# Side-chain requirements of a minibinder for a Schistosoma EH domain binding protein

A lone methionine lay among the leucines and valines of the binding site, a helical, hydrophobic surface bordered by charged and polar residues. The target was EH domain binding protein, variant 2, from Schistosoma, possibly represented here by a single domain. All structures and binding outcomes were computational predictions, and none was measured experimentally.

Target sequence: MAYEPGTALEEELLRRWFILVNKKNALIHRGFQLSIMEKEDDLKKKMKMLQDELRSILSVEDYLKTDNDRRREDLLLQDLVRLVNERDDIIQELDLHEKVLAEELELEQNAGYMSYGRRRIDKSCVLQ

Starting binder sequence: NDDDEEMDELWRQLSIVVKSGAKRIQALEAEIEAAAAAGDDDDDEVRELRRRLREARSAFKKQVLPVLVALDQ

Predicted complex (target, then binder):
Amino acid sequence: MAYEPGTALEEELLRRWFILVNKKNALIHRGFQLSIMEKEDDLKKKMKMLQDELRSILSVEDYLKTDNDRRREDLLLQDLVRLVNERDDIIQELDLHEKVLAEELELEQNAGYMSYGRRRIDKSCVLQ
Amino acid sequence: NDDDEEMDELWRQLSIVVKSGAKRIQALEAEIEAAAAAGDDDDDEVRELRRRLREARSAFKKQVLPVLVALDQ
């Protein structure tokens, strides 16, 4: 389809472009949501297993622990640090994604508004 | 929900305790490593640092356990 300037065809091409962009952004958002849900589910399972093991070993008096018990305890506490950081990373990803969506939506609204209203005003000013 | 907000607060508390405790333990481990590399492992300074490390590990475990118990559903 050949480009024709300043007419209903230009307005239709811009409208179709925004529809395509919106569909692309919706698919990206859905993919992100599914990825986060999977990470959250995996984290819950790991944390529950870790909670059970840590509660058991941390309740034992220190003088009753063998060297092997202490080594396992240290590894479990290291895993706890890793899982806590992983959860904080997921929350940070969600916060960033939410900001990107808000900015993208605002830009789409402004671009659509500027495309129809502002361009017509600018053309009028140029003819002066 | 109130339950979701309570769990989020407990997770926030856990994150604070875990990160600050791990940072203190790592700092003490680094000091001991540096002191041992510089000289005698049986030095009074190294012995005092190892005592502080044992104390920090004990405090870390004591602070973590009650938050873990509260998170249990």

The 73-residue binder met this surface with two helices. Each variant was compared with the template, meaning the best design up to that point.

## 1. Positions 18 and 68

The first variant carried leucine in place of Val18 and glutamate in place of Leu68. On the binder's first helix, Val18 had touched target Leu80, Val81 and Val84; on the second, Leu68 had rested against target Leu54.

Relative to the template, the variant was predicted to bind far worse. It could not be placed reliably on the target. A carboxylate on a hydrophobic surface was a plausible cause, although the longer side chain at 18 may also have contributed.

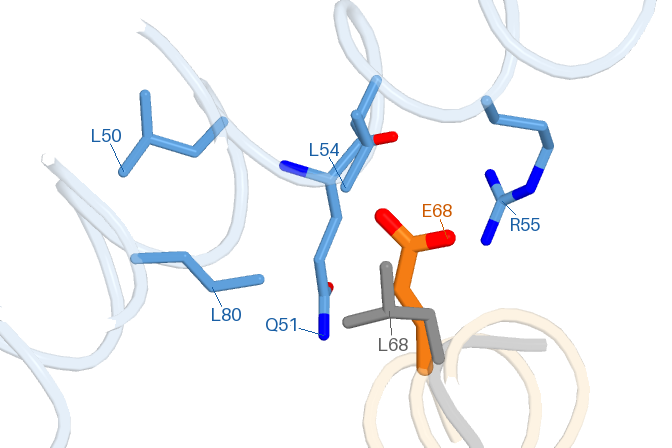
Glutamate (orange) in place of binder Leu68 (gray), with target residues including Gln51, Leu54 and Leu80 in blue. Here and below, any dashes link polar atoms that lie close in one sampled model; the text goes by what most predictions agree on, which may be fewer bonds.

## 2. Position 68

Valine in place of Leu68 shortened the side chain facing target Leu54. Versus the template, it was predicted to bind about equally well and was not retained. Valine lay against target Gln51 and formed a backbone hydrogen bond with it, perhaps offsetting the lost leucine contact.

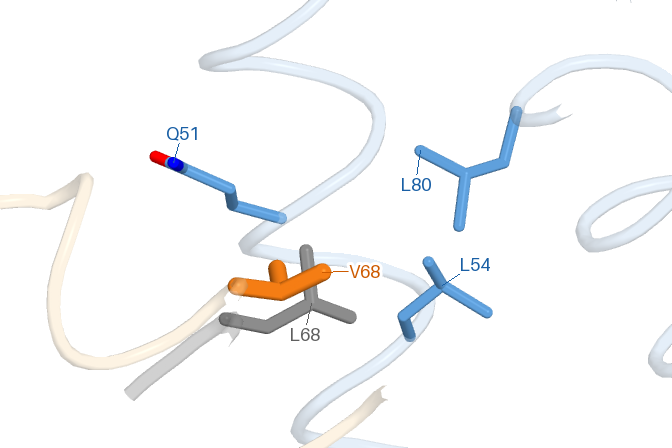
Valine in place of binder Leu68, with target Gln51, Leu54 and Leu80.

## 3. Position 15

Arginine was introduced in place of Ser15, a first-helix residue hydrogen-bonded to target Asp88. The modelled interface became neither appreciably stronger nor weaker, and serine stayed. Arginine formed a salt bridge with Asp88 and touched target Val84, while binder Lys19 gained a hydrogen bond to target Asn85. The cost of desolvating and ordering a long side chain may have cancelled these gains.

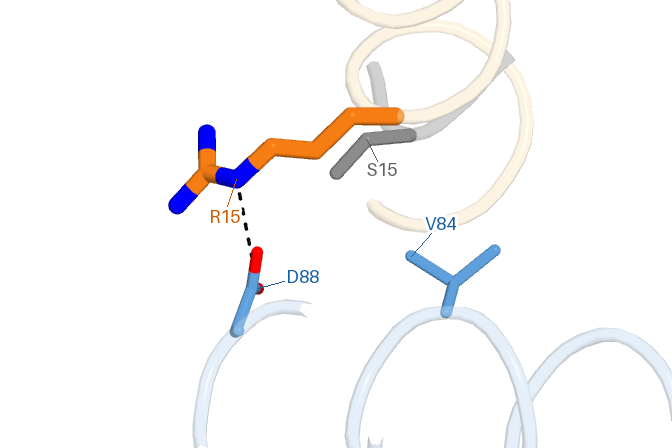
Arginine in place of binder Ser15, with target Val84 and Asp88.

## 4. Position 69

Isoleucine in place of Val69 enlarged a second-helix residue that only grazed target Arg55. Predicted binding was essentially unaffected, and the template stood. Isoleucine made equally marginal contact, suggesting that an extra carbon offered the arginine little.

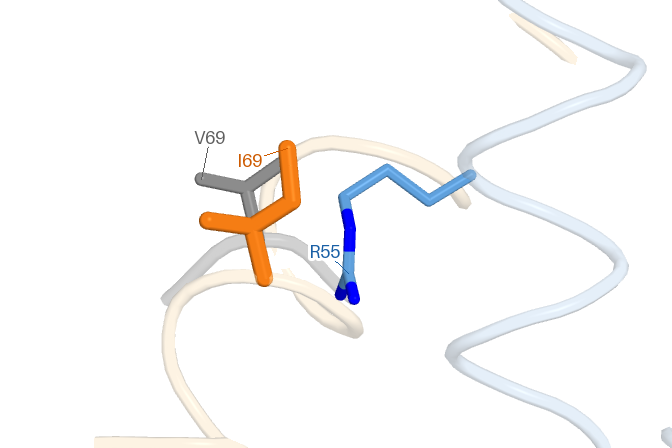
Isoleucine in place of binder Val69, with target Arg55.

## 5. Position 22

Serine in place of Ala22 added a hydroxyl where the first helix brushed target Val81. Relative to the template, the variant was expected to bind much the same and was set aside. Serine made fuller contact with Val81, but a polar group probably gained little from a hydrocarbon neighbour.

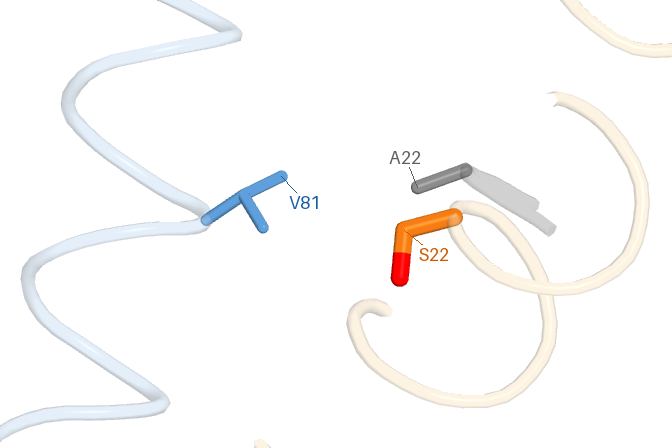
Serine in place of binder Ala22, with target Val81.

## 6. Positions 19 and 65

This variant combined alanine in place of Lys19 with phenylalanine in place of Leu65. The first-helix lysine had formed a salt bridge with target Asp88, and the second-helix leucine had contacted target Leu58.

Versus the template, the pair was predicted to bind worse. Alanine had no stable target contact, whereas phenylalanine kept Leu58 and also reached target Arg55. The missing salt bridge offered one explanation and a poorly accommodated ring another; the two were not separated.

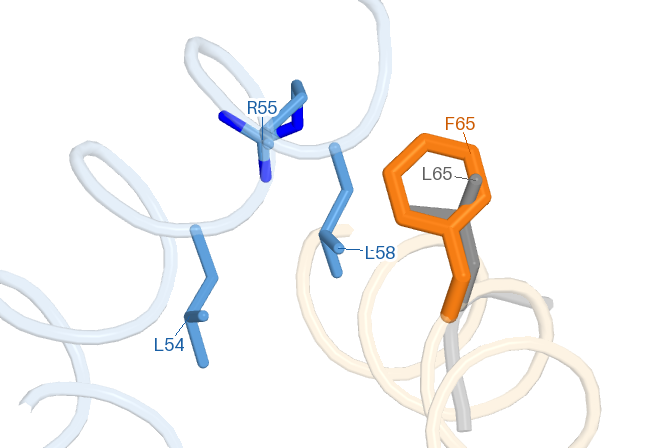
Phenylalanine in place of binder Leu65, with target Leu54, Arg55 and Leu58.

## 7. Positions 18 and 60

Arginine in place of Val18 accompanied tryptophan in place of Phe60. Valine had sat against target Leu80, Val81 and Val84, and the second-helix phenylalanine against target Leu77.

Under these substitutions, the modelled interface became far weaker, and no dependable binding arrangement emerged. Arginine probably suited the hydrophobic patch poorly. Both variants that enlarged residue 18 fared badly, suggesting limited room, but each carried a second substitution.

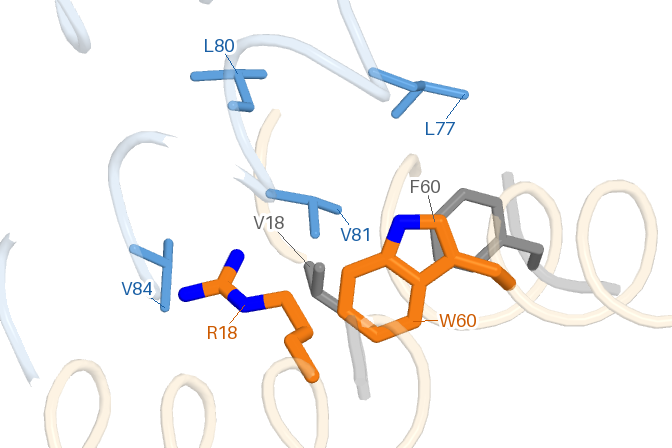
Arginine and tryptophan in place of binder Val18 and Phe60, with target Leu77, Leu80, Val81 and Val84.

## 8. Position 14

Isoleucine in place of Leu14 moved the branch point of a first-helix side chain that contacted target Val84. Computed binding was largely unaffected, and leucine remained. Isoleucine scarcely reached Val84, so that particular contact appeared dispensable.

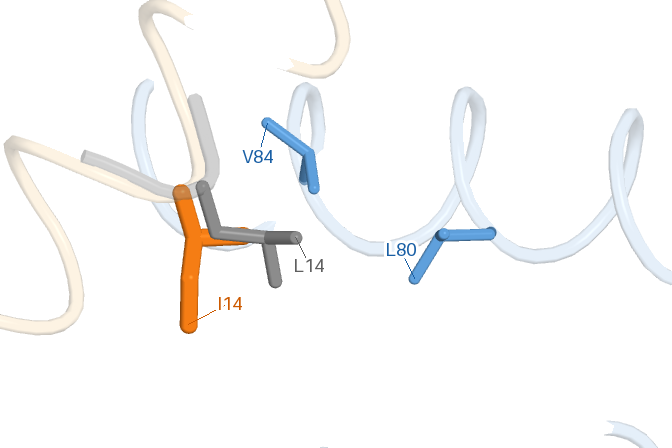
Isoleucine in place of binder Leu14, with target Leu80 and Val84.

## 9. Position 65

Lysine in place of Leu65 put a charge on the residue lying against target Leu58. Relative to the template, the variant was predicted to bind about the same and was not adopted. Lysine preserved the contact, presumably through its methylene groups while the amine stayed in water.

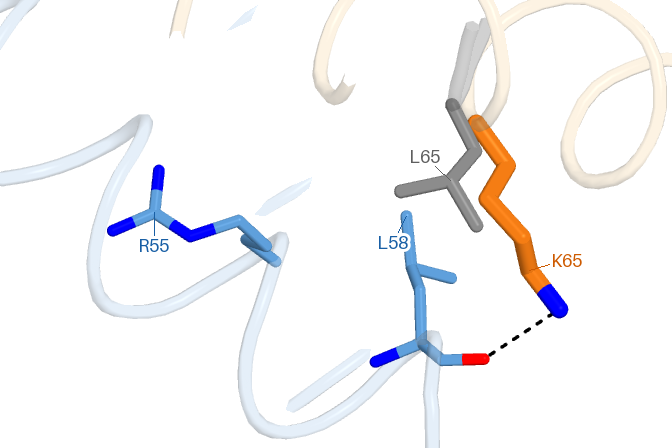
Lysine in place of binder Leu65, with target Arg55 and Leu58.

## 10. Positions 8 and 60

Glutamate in place of Asp8 was paired with lysine in place of Phe60. The first-helix aspartate had lightly touched target Arg87, while phenylalanine had contacted target Leu77.

Versus the template, the variant was expected to bind worse, and its placement on the target was uncertain. Exchanging a hydrophobic ring for a charge seemed a likelier cause than lengthening an acid, although neither was tested alone.

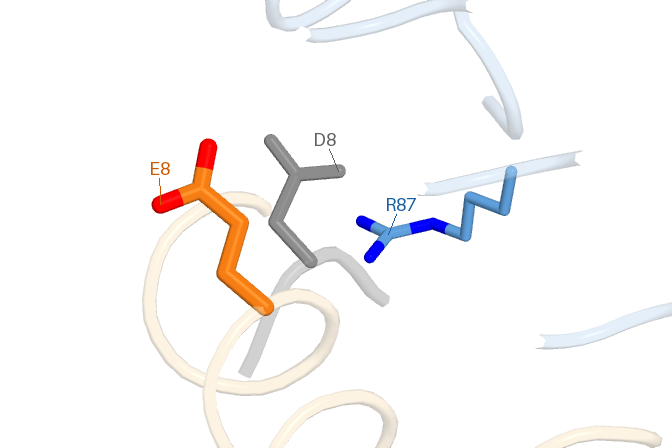
Glutamate in place of binder Asp8, with target Arg87.

## 11. Position 71

Tyrosine in place of Leu71 altered the end of the second helix, where leucine had only skimmed target Gln51. The modelled interface became stronger, and this variant became the template.

Tyr71 made a backbone hydrogen bond with Gln51. Elsewhere, binder Asp4 gained a salt bridge to target Lys44, and binder Met7 settled against target Lys44 and Lys48. Binder Leu14 lost contact with target Val84, and binder Asp72 its salt bridge to target Lys48. The benefit may therefore have come from a shift that engaged the start of the first helix.

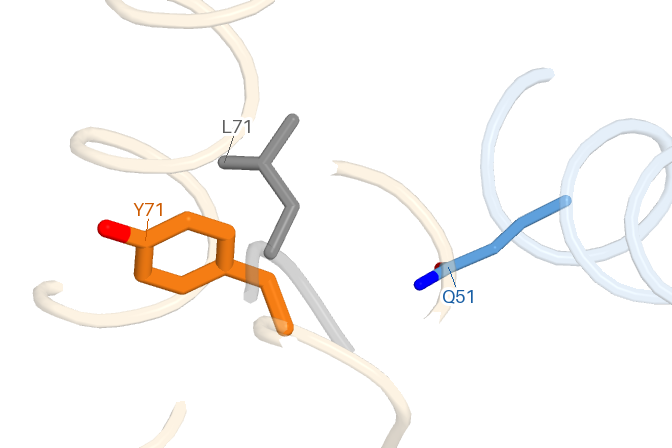
Tyrosine in place of binder Leu71, with target Gln51.

## 12. Positions 62 and 69

Arginine in place of Lys62 and asparagine in place of Val69 both lay on the second helix. Lysine had lacked a consistent target partner, while valine now rested against target Arg55.

Predicted binding improved, and both substitutions were carried forward. Asn69 kept the contact with Arg55 and added a hydrogen bond. That same target arginine also gained contact with binder Leu65 and a backbone hydrogen bond with binder Leu68, although binder Leu10 lost target Met47. An amide can accept hydrogen bonds from arginine, and binder Arg62 found no steady partner, so asparagine was the likelier, though unproven, contributor.

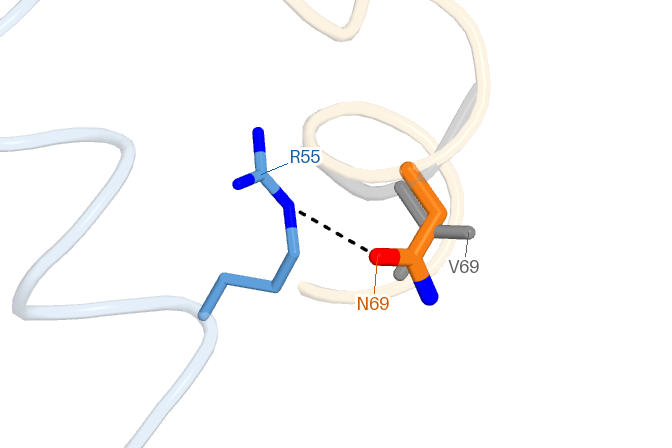
Asparagine in place of binder Val69, with target Arg55.

## 13. Position 14

Arginine was introduced in place of Leu14, which in this template touched target Met47 and Leu80. Relative to the template, the variant was predicted to bind far worse.

Arginine made no lasting target contact. Binder Asp4 and Met7 lost their hold on the target lysines, although binder Phe60 gained contact with target Leu77. Given the earlier tolerance of isoleucine, the position probably needed a nonpolar side chain to keep the first helix seated.

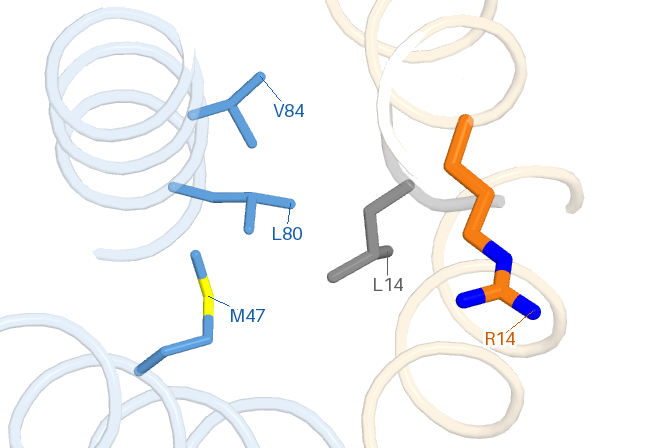
Arginine in place of binder Leu14, with target Met47, Leu80 and Val84.

## 14. Positions 68 and 69

Methionine in place of Leu68 came with alanine in place of Asn69. Leucine had touched target Gln51 and Leu54 and shared backbone hydrogen bonds with target Gln51 and Arg55; asparagine had lain against Arg55 and hydrogen-bonded to it.

Versus the template, the pair was computed to bind far worse. Methionine contacted target Met47, Gln51 and Leu80, and alanine had no stable partner. Binder Met7, Ser15 and Val64 lost interactions with target Lys44, Asp88 and Leu58, respectively. Releasing Arg55 may have unsettled the wider interface, but neither substitution could be blamed alone.

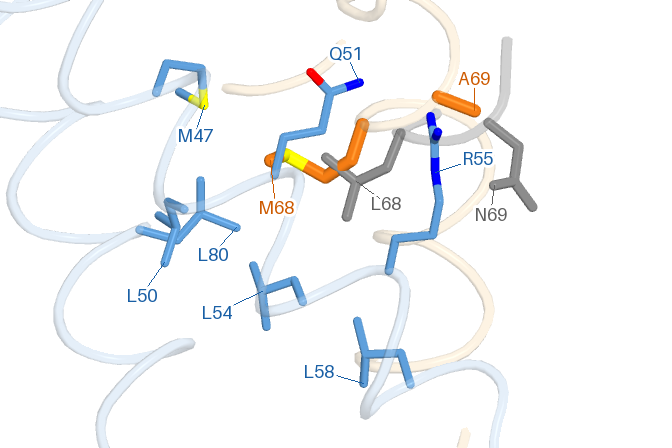
Methionine and alanine in place of binder Leu68 and Asn69, with target Met47, Gln51, Leu54, Arg55 and Leu80.

## 15. Position 11

Phenylalanine in place of Trp11 reduced the size of a first-helix aromatic residue surrounded by target Leu43, Met47, Leu83, Val84 and Arg87. The modelled interface became stronger, and the substitution entered the template.

Phenylalanine kept all those neighbours and added target Lys44. Binder Met7 reached target Met47, and binder Asp8 formed a salt bridge with target Lys44, while also approaching the like-charged target Glu40. Binder Val18 and Leu68 lost packing against target Leu80 and Gln51, respectively. The smaller ring perhaps let the start of the helix sit closer.

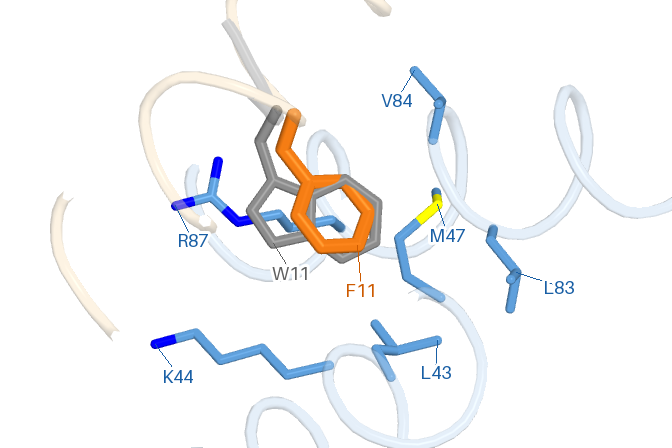
Phenylalanine in place of binder Trp11, with target Leu43, Lys44, Met47, Leu83, Val84 and Arg87.

## 16. Positions 52 and 72

Glutamate in place of binder Arg52 was combined with alanine in place of Asp72. The second-helix arginine had no regular target contact. The aspartate, in the terminal loop, had formed a salt bridge with target Arg55 but lay near target Asp52.

Predicted binding was essentially unaffected, and neither substitution was kept. Binder Glu52 remained unengaged, and Ala72 still touched target Arg55. Binder Asn69 lost its hydrogen bond to that arginine, and binder Lys19 its salt bridge to target Asp88. Relief of repulsion between the aspartates may have balanced the lost polar interactions.

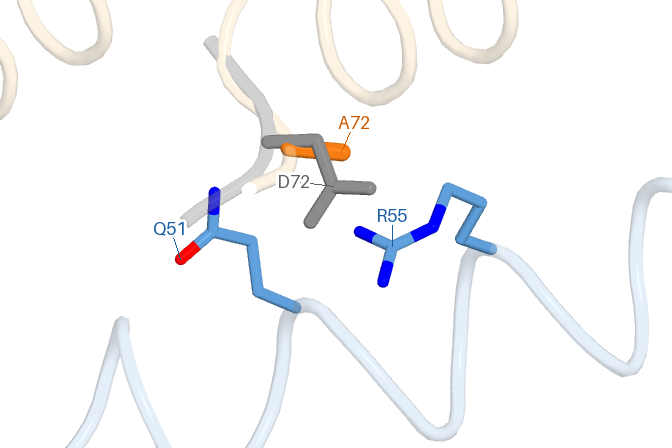
Alanine in place of binder Asp72, with target Gln51 and Arg55.

## The final design and the target's preferences

Variant 15 was the best overall and was predicted to bind far better than the starting design. It carried Phe11, Arg62, Asn69 and Tyr71.

Final binder sequence: NDDDEEMDELFRQLSIVVKSGAKRIQALEAEIEAAAAAGDDDDDEVRELRRRLREARSAFKRQVLPVLNAYDQ

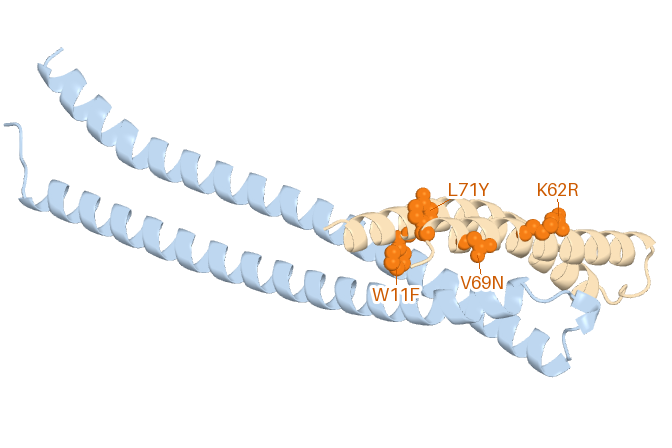
The final complex, with the target pale blue, the binder pale orange and side chains that differ from the start as orange spheres.

The predictions favoured a hydrophobic first-helix face against target Met47, Leu80, Val81 and Val84: phenylalanine over tryptophan at binder position 11, leucine or isoleucine at 14, and probably a compact valine at 18. Around this core, binder Asp4, Met7 and Asp8 engaged target Lys44, while binder Ser15 and Lys19 met target Asp88.

On the second helix, the predictions favoured tyrosine at 71 beside target Gln51 and, less certainly, asparagine at 69 beside target Arg55, phenylalanine at 60 and a branched aliphatic residue at 68. Position 65 accepted leucine or lysine against target Leu58, and binder Lys61 paired with target Glu73. An added salt bridge at 15 brought no clear predicted gain. The clearest thing to avoid was charge within the hydrophobic core, as indicated directly by arginine at 14 and suggested by paired substitutions involving 18, 60 and 68.